# Antibody Fv substitutions against an MmcQ/YjbR family DNA-binding protein

The binder covers a surface of an MmcQ/YjbR family DNA-binding protein made up of a patch of strands and loops, a short helix bearing a tryptophan, and a basic C-terminal tail. All structures and binding effects here are evaluated in silico, not measured.

Target sequence: MASAESFTRIAIALPDTVSAPHFDRTAFRVKRIFATLAGDGLSANIKFELDEQEFKCQLAPDLFQAIDNGWGRQGWTTMWLAPATDEDVQAALRMAHGHALGPAKKKR

Starting Fv: VH: QVQLQQSGAELMKPGASVKISCKATGYSISFEDVAWVKQRPGHGLEWIGEIWPGKNDANYNEKFKGKATFTADTSSNTAYMQLSSLTSEDSAVYYCARAYLDHYILWYWGQGTTLTVSS VL: DIQMTQTTSSLSASLGDRVTISCRASQDIRGNLNWYQQKPDGTVKLLIYYADTLQSGVPSRFSGSGSGTDYSLTISNLEQEDIATYFCQQGYDDPATFGGGTKLEIK

Structure prediction before any mutation:
Amino acid sequence: MASAESFTRIAIALPDTVSAPHFDRTAFRVKRIFATLAGDGLSANIKFELDEQEFKCQLAPDLFQAIDNGWGRQGWTTMWLAPATDEDVQAALRMAHGHALGPAKKKR
Amino acid sequence: QVQLQQSGAELMKPGASVKISCKATGYSISFEDVAWVKQRPGHGLEWIGEIWPGKNDANYNEKFKGKATFTADTSSNTAYMQLSSLTSEDSAVYYCARAYLDHYILWYWGQGTTLTVSS
Amino acid sequence: DIQMTQTTSSLSASLGDRVTISCRASQDIRGNLNWYQQKPDGTVKLLIYYADTLQSGVPSRFSGSGSGTDYSLTISNLEQEDIATYFCQQGYDDPATFGGGTKLEIK
């Protein structure tokens, strides 16, 4: 079962990742911010490519839901930690981290 | 409450250099980008670039490479933009802005600094 | 660079009116369109990001719409404080670029 603690440990272990509190969340960044963790520790927001977001939300709807606004349309996706394994968290974070290492501009 | 306070108006001669400051209060600049924007009448708004102060990692619009240089002092929570080899085309209002999550979204803006390059 | 075009440079309207300001991108920007308000004193603030998402503290009479290359800002029930210049800006590709602005005046 994933937790705020395991999520954070996995995120900061990714290469060049820094984190900081921001309002009521914790943000994780390389070239760009790729994930945030809610202050209550129950969920995280993770940025995917749009096709990846659609695939994850369709296959694992209890785990992943696109944010219902402009953020979601840009790939930001809520991941619920309680139903997730640490392996689920690691796979999601590696994917988002990889996309955040690139140039600042958005490419599709 | 987030606030970006810029240094005051500058009157400069051609060929000189100027350094504009942007002091943040209400948050730490070390984690998030500070963007710089130029506004000249008839030329609209131009994005000059940005700096990530915590990593001293700057990204410049190609048009401003060699003209603008970004630095920051995280201990004073202040970002700086230096403009070199001033010409009359550098006469403008310059803004700093806070970017967050998506570095292209300029969430909070400084009050602006007017630069006049005479002649 | 992606060019952003606001074909209306100035607009005059009455208090209580509904106004729409248009913005066009030279290519598909996939909703990466922000709107800023610049007051006559030079103060700038973010109104809308990602085409239609309202920034915290912005009155609900402001709304945004559009996709692809065509975007708009709508101000319903126009108030005196809405006297300003409105800029669109794309955040899709480096360098970020702005429209030329639309100056709104109240009759």

Numbering runs sequentially along each chain. Binder residues are marked heavy or light.

## Heavy Ala99→Gly

With heavy Ala99→Gly in place in CDR-H3, the binder is predicted to roughly match the starting baseline. Neither residue keeps a steady contact with the target, which may explain why the methyl group is dispensable. Nearby, heavy Tyr100 gains packing on target Trp71 and heavy Trp107 on target Phe23, while light Arg30 loses its packing on target Arg108. Alanine stays.

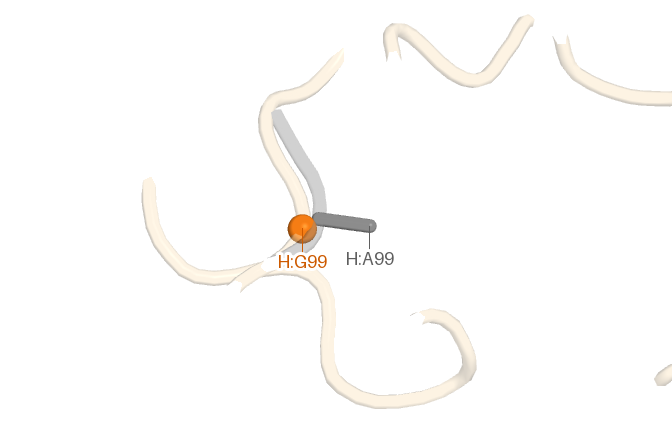
Heavy Ala99→Gly, with the old side chain in gray and the new one in orange; target residues, blue in close-ups, are too distant to appear here. Each close-up shows one of several predicted models, with close polar atoms joined by dashes; the text follows the consensus of the predictions, so the two can differ.

## Heavy Phe31→Met

Heavy Phe31→Met in CDR-H1 sends predicted binding down against the baseline. The phenylalanine lies against target Val18, Ser19, Ala20, Ala27, Arg29 and Ile33. Methionine keeps the backbone hydrogen bond to target Arg29 but stops packing on that residue and on Ile33. A thin, flexible side chain probably covers this patch less fully than a flat ring. Phenylalanine stays.

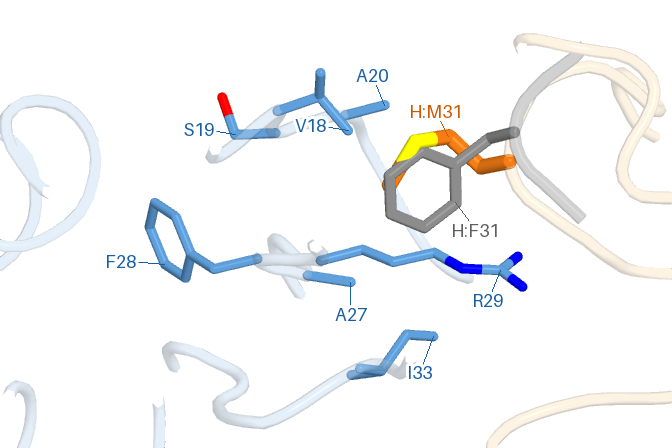
Heavy Phe31→Met among target Val18, Ser19, Ala20, Ala27, Arg29 and Ile33.

## Heavy Glu32→Tyr

In predicted binding, heavy Glu32→Tyr in CDR-H1 makes the binder superior to the baseline. Glutamate hydrogen-bonds to target His22, whereas tyrosine bonds to the backbone of target Pro21 and rests on Ile33. The gain plausibly comes from pairing a polar tip with a ring that covers hydrophobic surface. Heavy Leu101 also reaches target Thr36, though heavy Trp52 leaves target Val18. This design becomes the baseline.

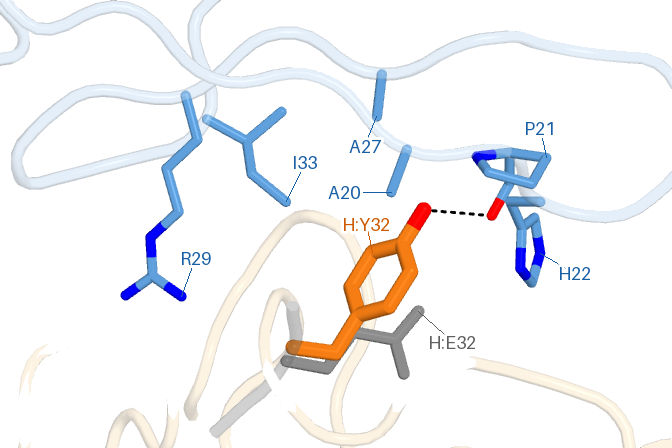
Heavy Glu32→Tyr beside target Pro21, His22 and Ile33.

## Heavy Tyr32→Val

Heavy Tyr32→Val is predicted to impair binding relative to the new baseline. Valine only grazes target His22 and Arg29, giving up both the bond to Pro21 and the packing on Ile33. Heavy Tyr100 picks up target Ile33, apparently without making up the loss. The position seems to need reach or a polar tip as well as hydrophobicity. Tyrosine stays.

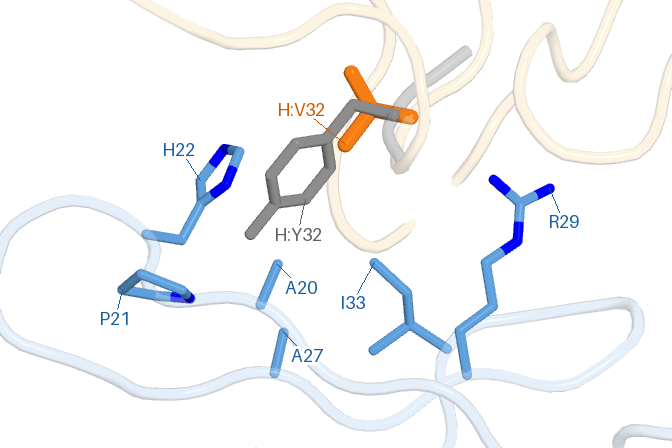
Heavy Tyr32→Val with target Pro21, His22, Arg29 and Ile33.

## Heavy Asp33→Glu

The modelled affinity with heavy Asp33→Glu in CDR-H1 trails the baseline by a wide margin. Both acids form a salt bridge with target Arg29, so the local contact does not explain the drop. Farther away, heavy Asp102, light Asn32 and light Tyr92 lose target Lys106, while new contacts form with target Lys105 and Arg108. The extra methylene may shift how the partners sit together. Aspartate stays.

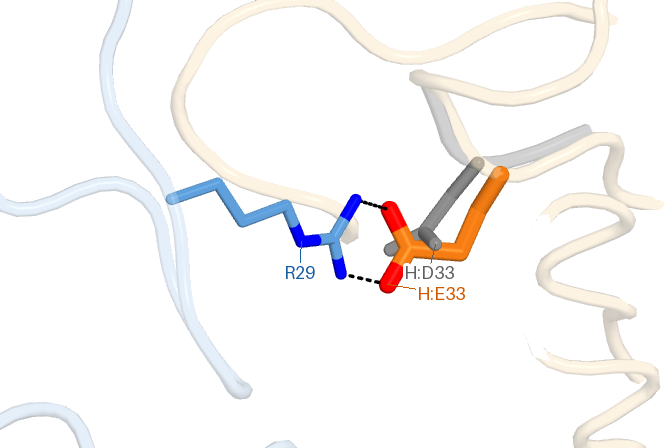
Heavy Asp33→Glu next to target Arg29.

## Heavy Arg98→Tyr

Heavy Arg98→Tyr, at the base of CDR-H3, is computed to be an affinity-reducing change from the baseline. Tyrosine preserves the hydrogen bond to target His22 and adds packing against it. However, heavy Leu101 loses target Thr36 and light Tyr92 loses target Lys106. The cost may be indirect, perhaps through the way arginine supports the loop. Arginine stays.

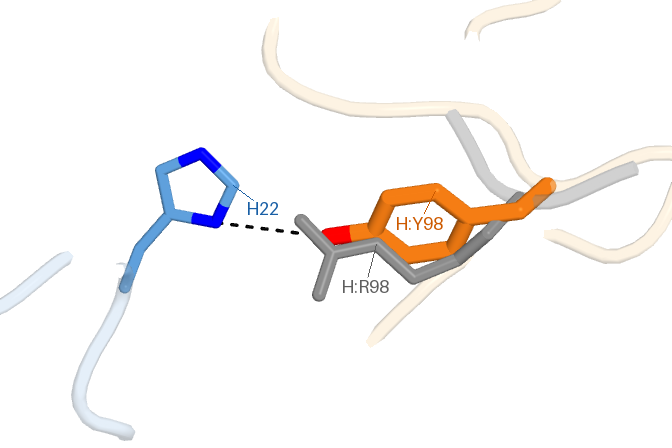
Heavy Arg98→Tyr next to target His22.

## Heavy Leu101→Trp

With heavy Leu101→Trp in CDR-H3, the binder is expected to underperform the baseline badly. Leucine nestles among target Ile33, Thr36, Trp71 and Trp76, between the strands and the helix. Tryptophan loses target Trp76 and spreads toward His22 and Arg25, and heavy Tyr32 loses its bond to target Pro21. The indole is probably too bulky to sit where leucine does. Leucine stays.

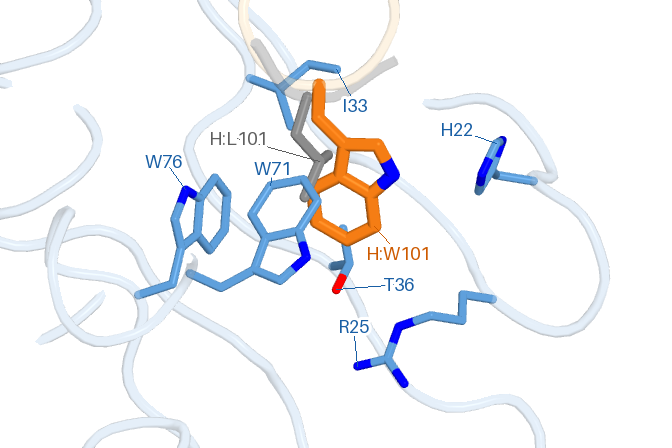
Heavy Leu101→Trp among target His22, Arg25, Ile33, Thr36, Trp71 and Trp76.

## Light Asp52→Gln

Light Asp52→Gln in CDR-L2 takes predicted binding far below the baseline. Aspartate forms a salt bridge with target Arg73, while neutral glutamine merely leans on it, which suggests that the charge matters. The heavy chain also loses contacts with target Pro21, Thr36 and Lys106, so the penalty may not be purely local. Aspartate stays.

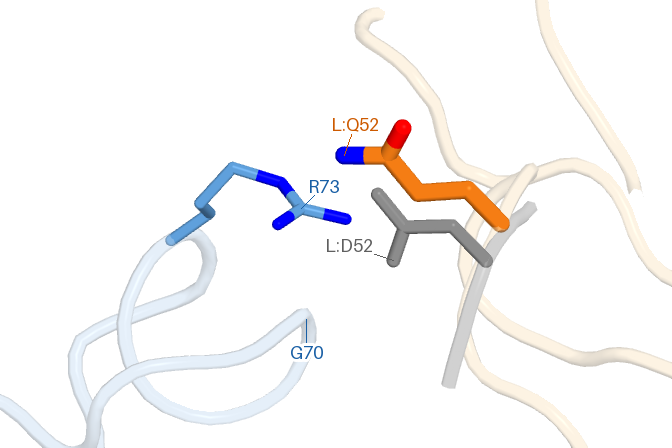
Light Asp52→Gln beside target Gly70 and Arg73.

## Light Gly91→Trp

In modelled binding, light Gly91→Trp in CDR-L3 makes the binder far inferior to the baseline. Glycine hydrogen-bonds through its backbone to target Lys106. The tryptophan design cannot be placed reliably, so its contacts are unknown. A large ring might crowd the target's tail, but that remains a guess. Glycine stays.

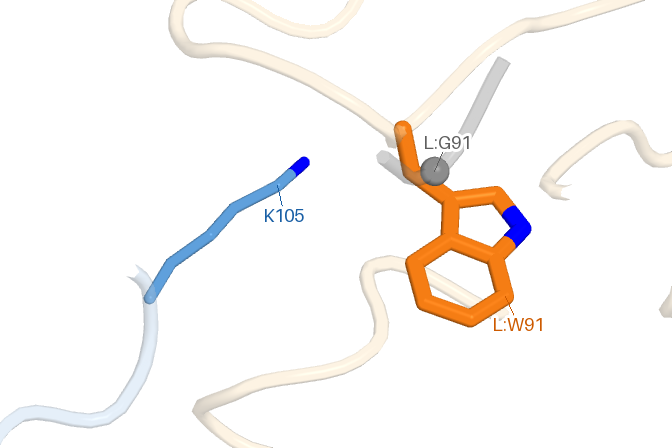
Light Gly91→Trp with target Lys105.

## Light Tyr50→Trp

Light Tyr50→Trp in CDR-L2 is predicted to impair binding severely compared with the baseline. Either ring lies against target Gly70, Trp71 and Gln74, but the backbone hydrogen bond to Arg73 disappears with tryptophan. Heavy Asp102 and light Asn32 also let go of target Lys106, and heavy Leu101 of target Thr36. The larger ring may disturb the fit against the helix. Tyrosine stays.

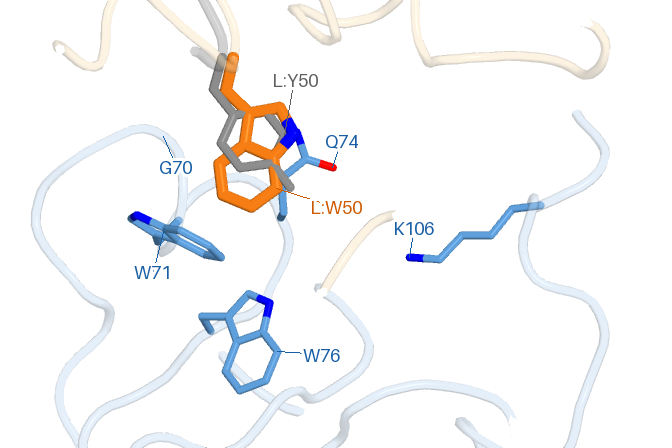
Light Tyr50→Trp with target Gly70, Trp71, Gln74, Trp76 and Lys106.

## Heavy Phe31→Trp

The computed affinity with heavy Phe31→Trp falls short of the baseline. Phenylalanine spans the target's strand patch from Val18 to Ile33, whereas tryptophan meets only target Ala20 and Pro21 and loses the backbone bond to Arg29. Taken with the methionine design, this suggests that the site selects for the size and shape of a phenyl ring. Phenylalanine stays.

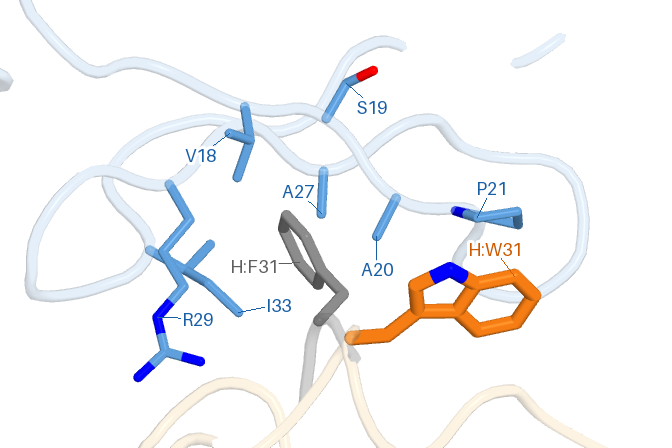
Heavy Phe31→Trp among target Val18, Ala20, Pro21, Arg29 and Ile33.

## Light Thr53→Glu

Light Thr53→Glu in CDR-L2 is predicted to be an affinity-enhancing change over the baseline. Glutamate keeps threonine's packing on target Asn69 and its bond to the Gly70 backbone, and adds packing on Gly70. It also brings a negative charge near target Arg73, which may help even though no salt bridge appears.

Elsewhere, the heavy chain gains packing on target Val18, Arg32 and Ala104, while heavy Asp102 and light Asn32 lose target Lys106. Those bonds to the tail therefore seem not to be essential. This design becomes the baseline.

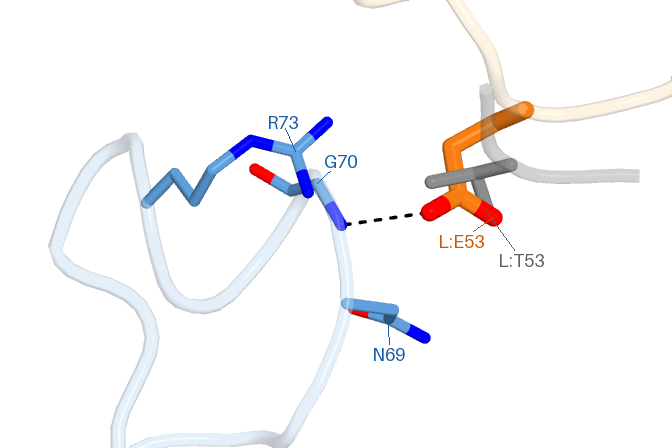
Light Thr53→Glu beside target Asn69, Gly70 and Arg73.

## Light Tyr49→Trp

With light Tyr49→Trp in the framework next to CDR-L2, the binder is predicted to fall well behind the baseline. Tyrosine both packs against target Trp71 and hydrogen-bonds to it, while tryptophan keeps only the packing. The missing hydroxyl or the added bulk is the likely cause. A new salt bridge from light Glu53 to target Arg73 does not appear to compensate. Tyrosine stays.

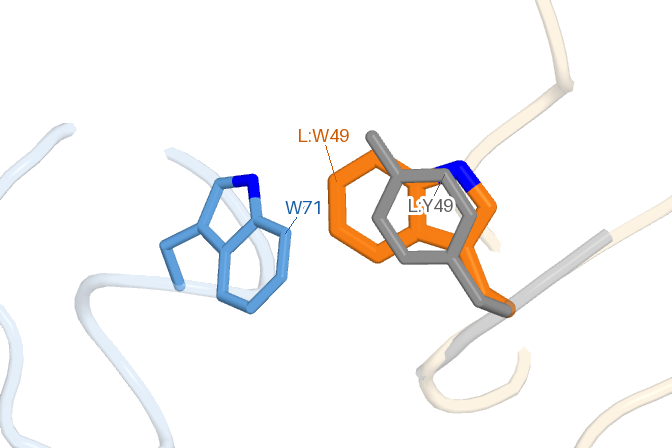
Light Tyr49→Trp next to target Trp71.

## Heavy Asp102→Gln

Heavy Asp102→Gln in CDR-H3 brings computed binding sharply down from the baseline. Aspartate only brushes target Trp71 here, while glutamine packs against target Arg32 and Lys47 and bonds to the Ile33 backbone. Meanwhile, heavy Leu101 loses target His22 and Thr36, and heavy Phe31 loses target Phe28. The new contacts may displace better ones, and removing an acid near so many basic target residues could also be costly. Aspartate stays.

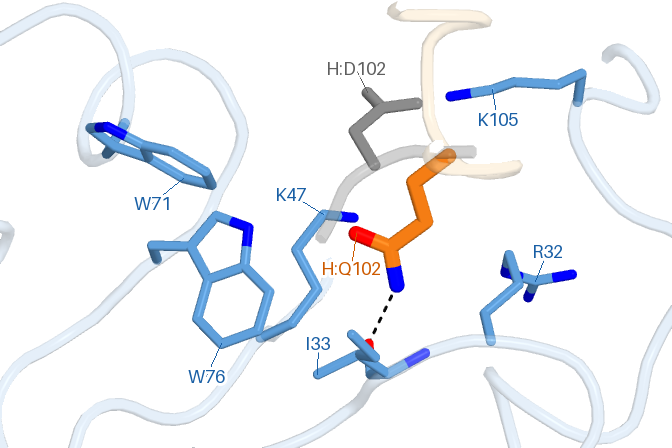
Heavy Asp102→Gln among target Arg32, Ile33, Lys47, Trp71 and Lys105.

## Heavy Tyr100→Asp

In predicted binding, heavy Tyr100→Asp in CDR-H3 lifts the binder above the baseline. Tyrosine packs against target His22, Phe23 and Trp71, whereas aspartate makes only glancing contact with His22, Ile33 and Trp71. These local contacts do not explain the gain. Elsewhere, heavy His103 gains target Ala104, and light Arg30 no longer sits close to the like charge of target Arg108. Less repulsion, or more negative charge facing a basic surface, may contribute. This design becomes the baseline.

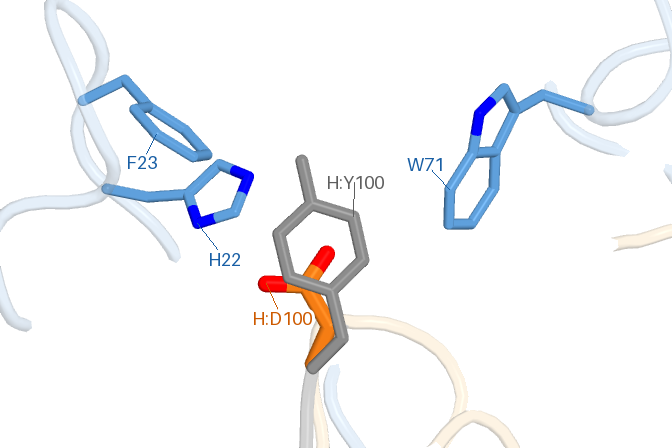
Heavy Tyr100→Asp beside target His22, Phe23 and Trp71.

## Light Glu53→Asp

Light Glu53→Asp is expected to leave binding about level with the baseline. The shorter acid keeps the bond to the target Gly70 backbone but gives up packing on Asn69 and Gly70. Since threonine also makes that bond, the advantage of the acids more likely lies in their charge than in packing. Glutamate stays.

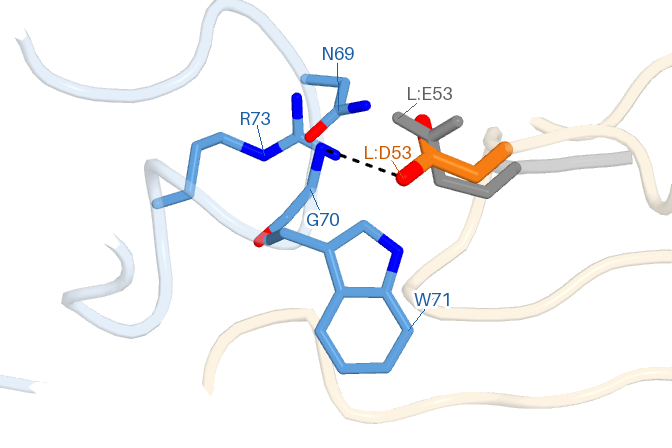
Light Glu53→Asp with target Asn69, Gly70, Trp71 and Arg73.

## Heavy Glu32→Tyr, heavy Tyr100→Asp and light Thr53→Glu together

The best design carries these three substitutions. It is predicted to bind far better than the starting Fv, and its interface is modelled with confidence.

Final Fv: VH: QVQLQQSGAELMKPGASVKISCKATGYSISFYDVAWVKQRPGHGLEWIGEIWPGKNDANYNEKFKGKATFTADTSSNTAYMQLSSLTSEDSAVYYCARADLDHYILWYWGQGTTLTVSS VL: DIQMTQTTSSLSASLGDRVTISCRASQDIRGNLNWYQQKPDGTVKLLIYYADELQSGVPSRFSGSGSGTDYSLTISNLEQEDIATYFCQQGYDDPATFGGGTKLEIK

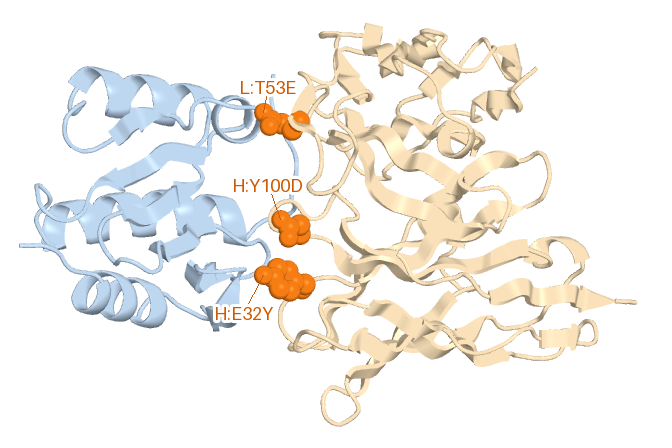
The whole final complex, with the target in pale blue, the binder in pale orange and the side chains that differ from the start as orange spheres.

## What this target wants from a binder

On the strands, the predictions favor closely fitted rings: phenylalanine at heavy 31, and tyrosine at heavy 32 to reach target Pro21 and Ile33. Between strands and helix, they favor a medium aliphatic side chain, leucine, at heavy 101. Along the helix, light Tyr49 and Tyr50 combine packing on target Trp71 with hydrogen bonds, and glycine suits light 91 beside the tail.

Around this core, the predictions favor acids. Heavy Asp33 pairs with target Arg29, light Asp52 with target Arg73 and, in the final complex, heavy Asp102 with target Lys106. Aspartate is also preferred to tyrosine at heavy 100, for less clear reasons. Either acid serves at light 53, but heavy 33 calls for the shorter one.

The predictions argue against tryptophan at heavy 31 or 101 and at light 49, 50 or 91. They also disfavor methionine at heavy 31, valine at heavy 32, tyrosine in place of heavy Arg98, and glutamine in place of light Asp52 or heavy Asp102. Extra local contact alone is a poor guide here, as fit and complementary charge appear to matter more.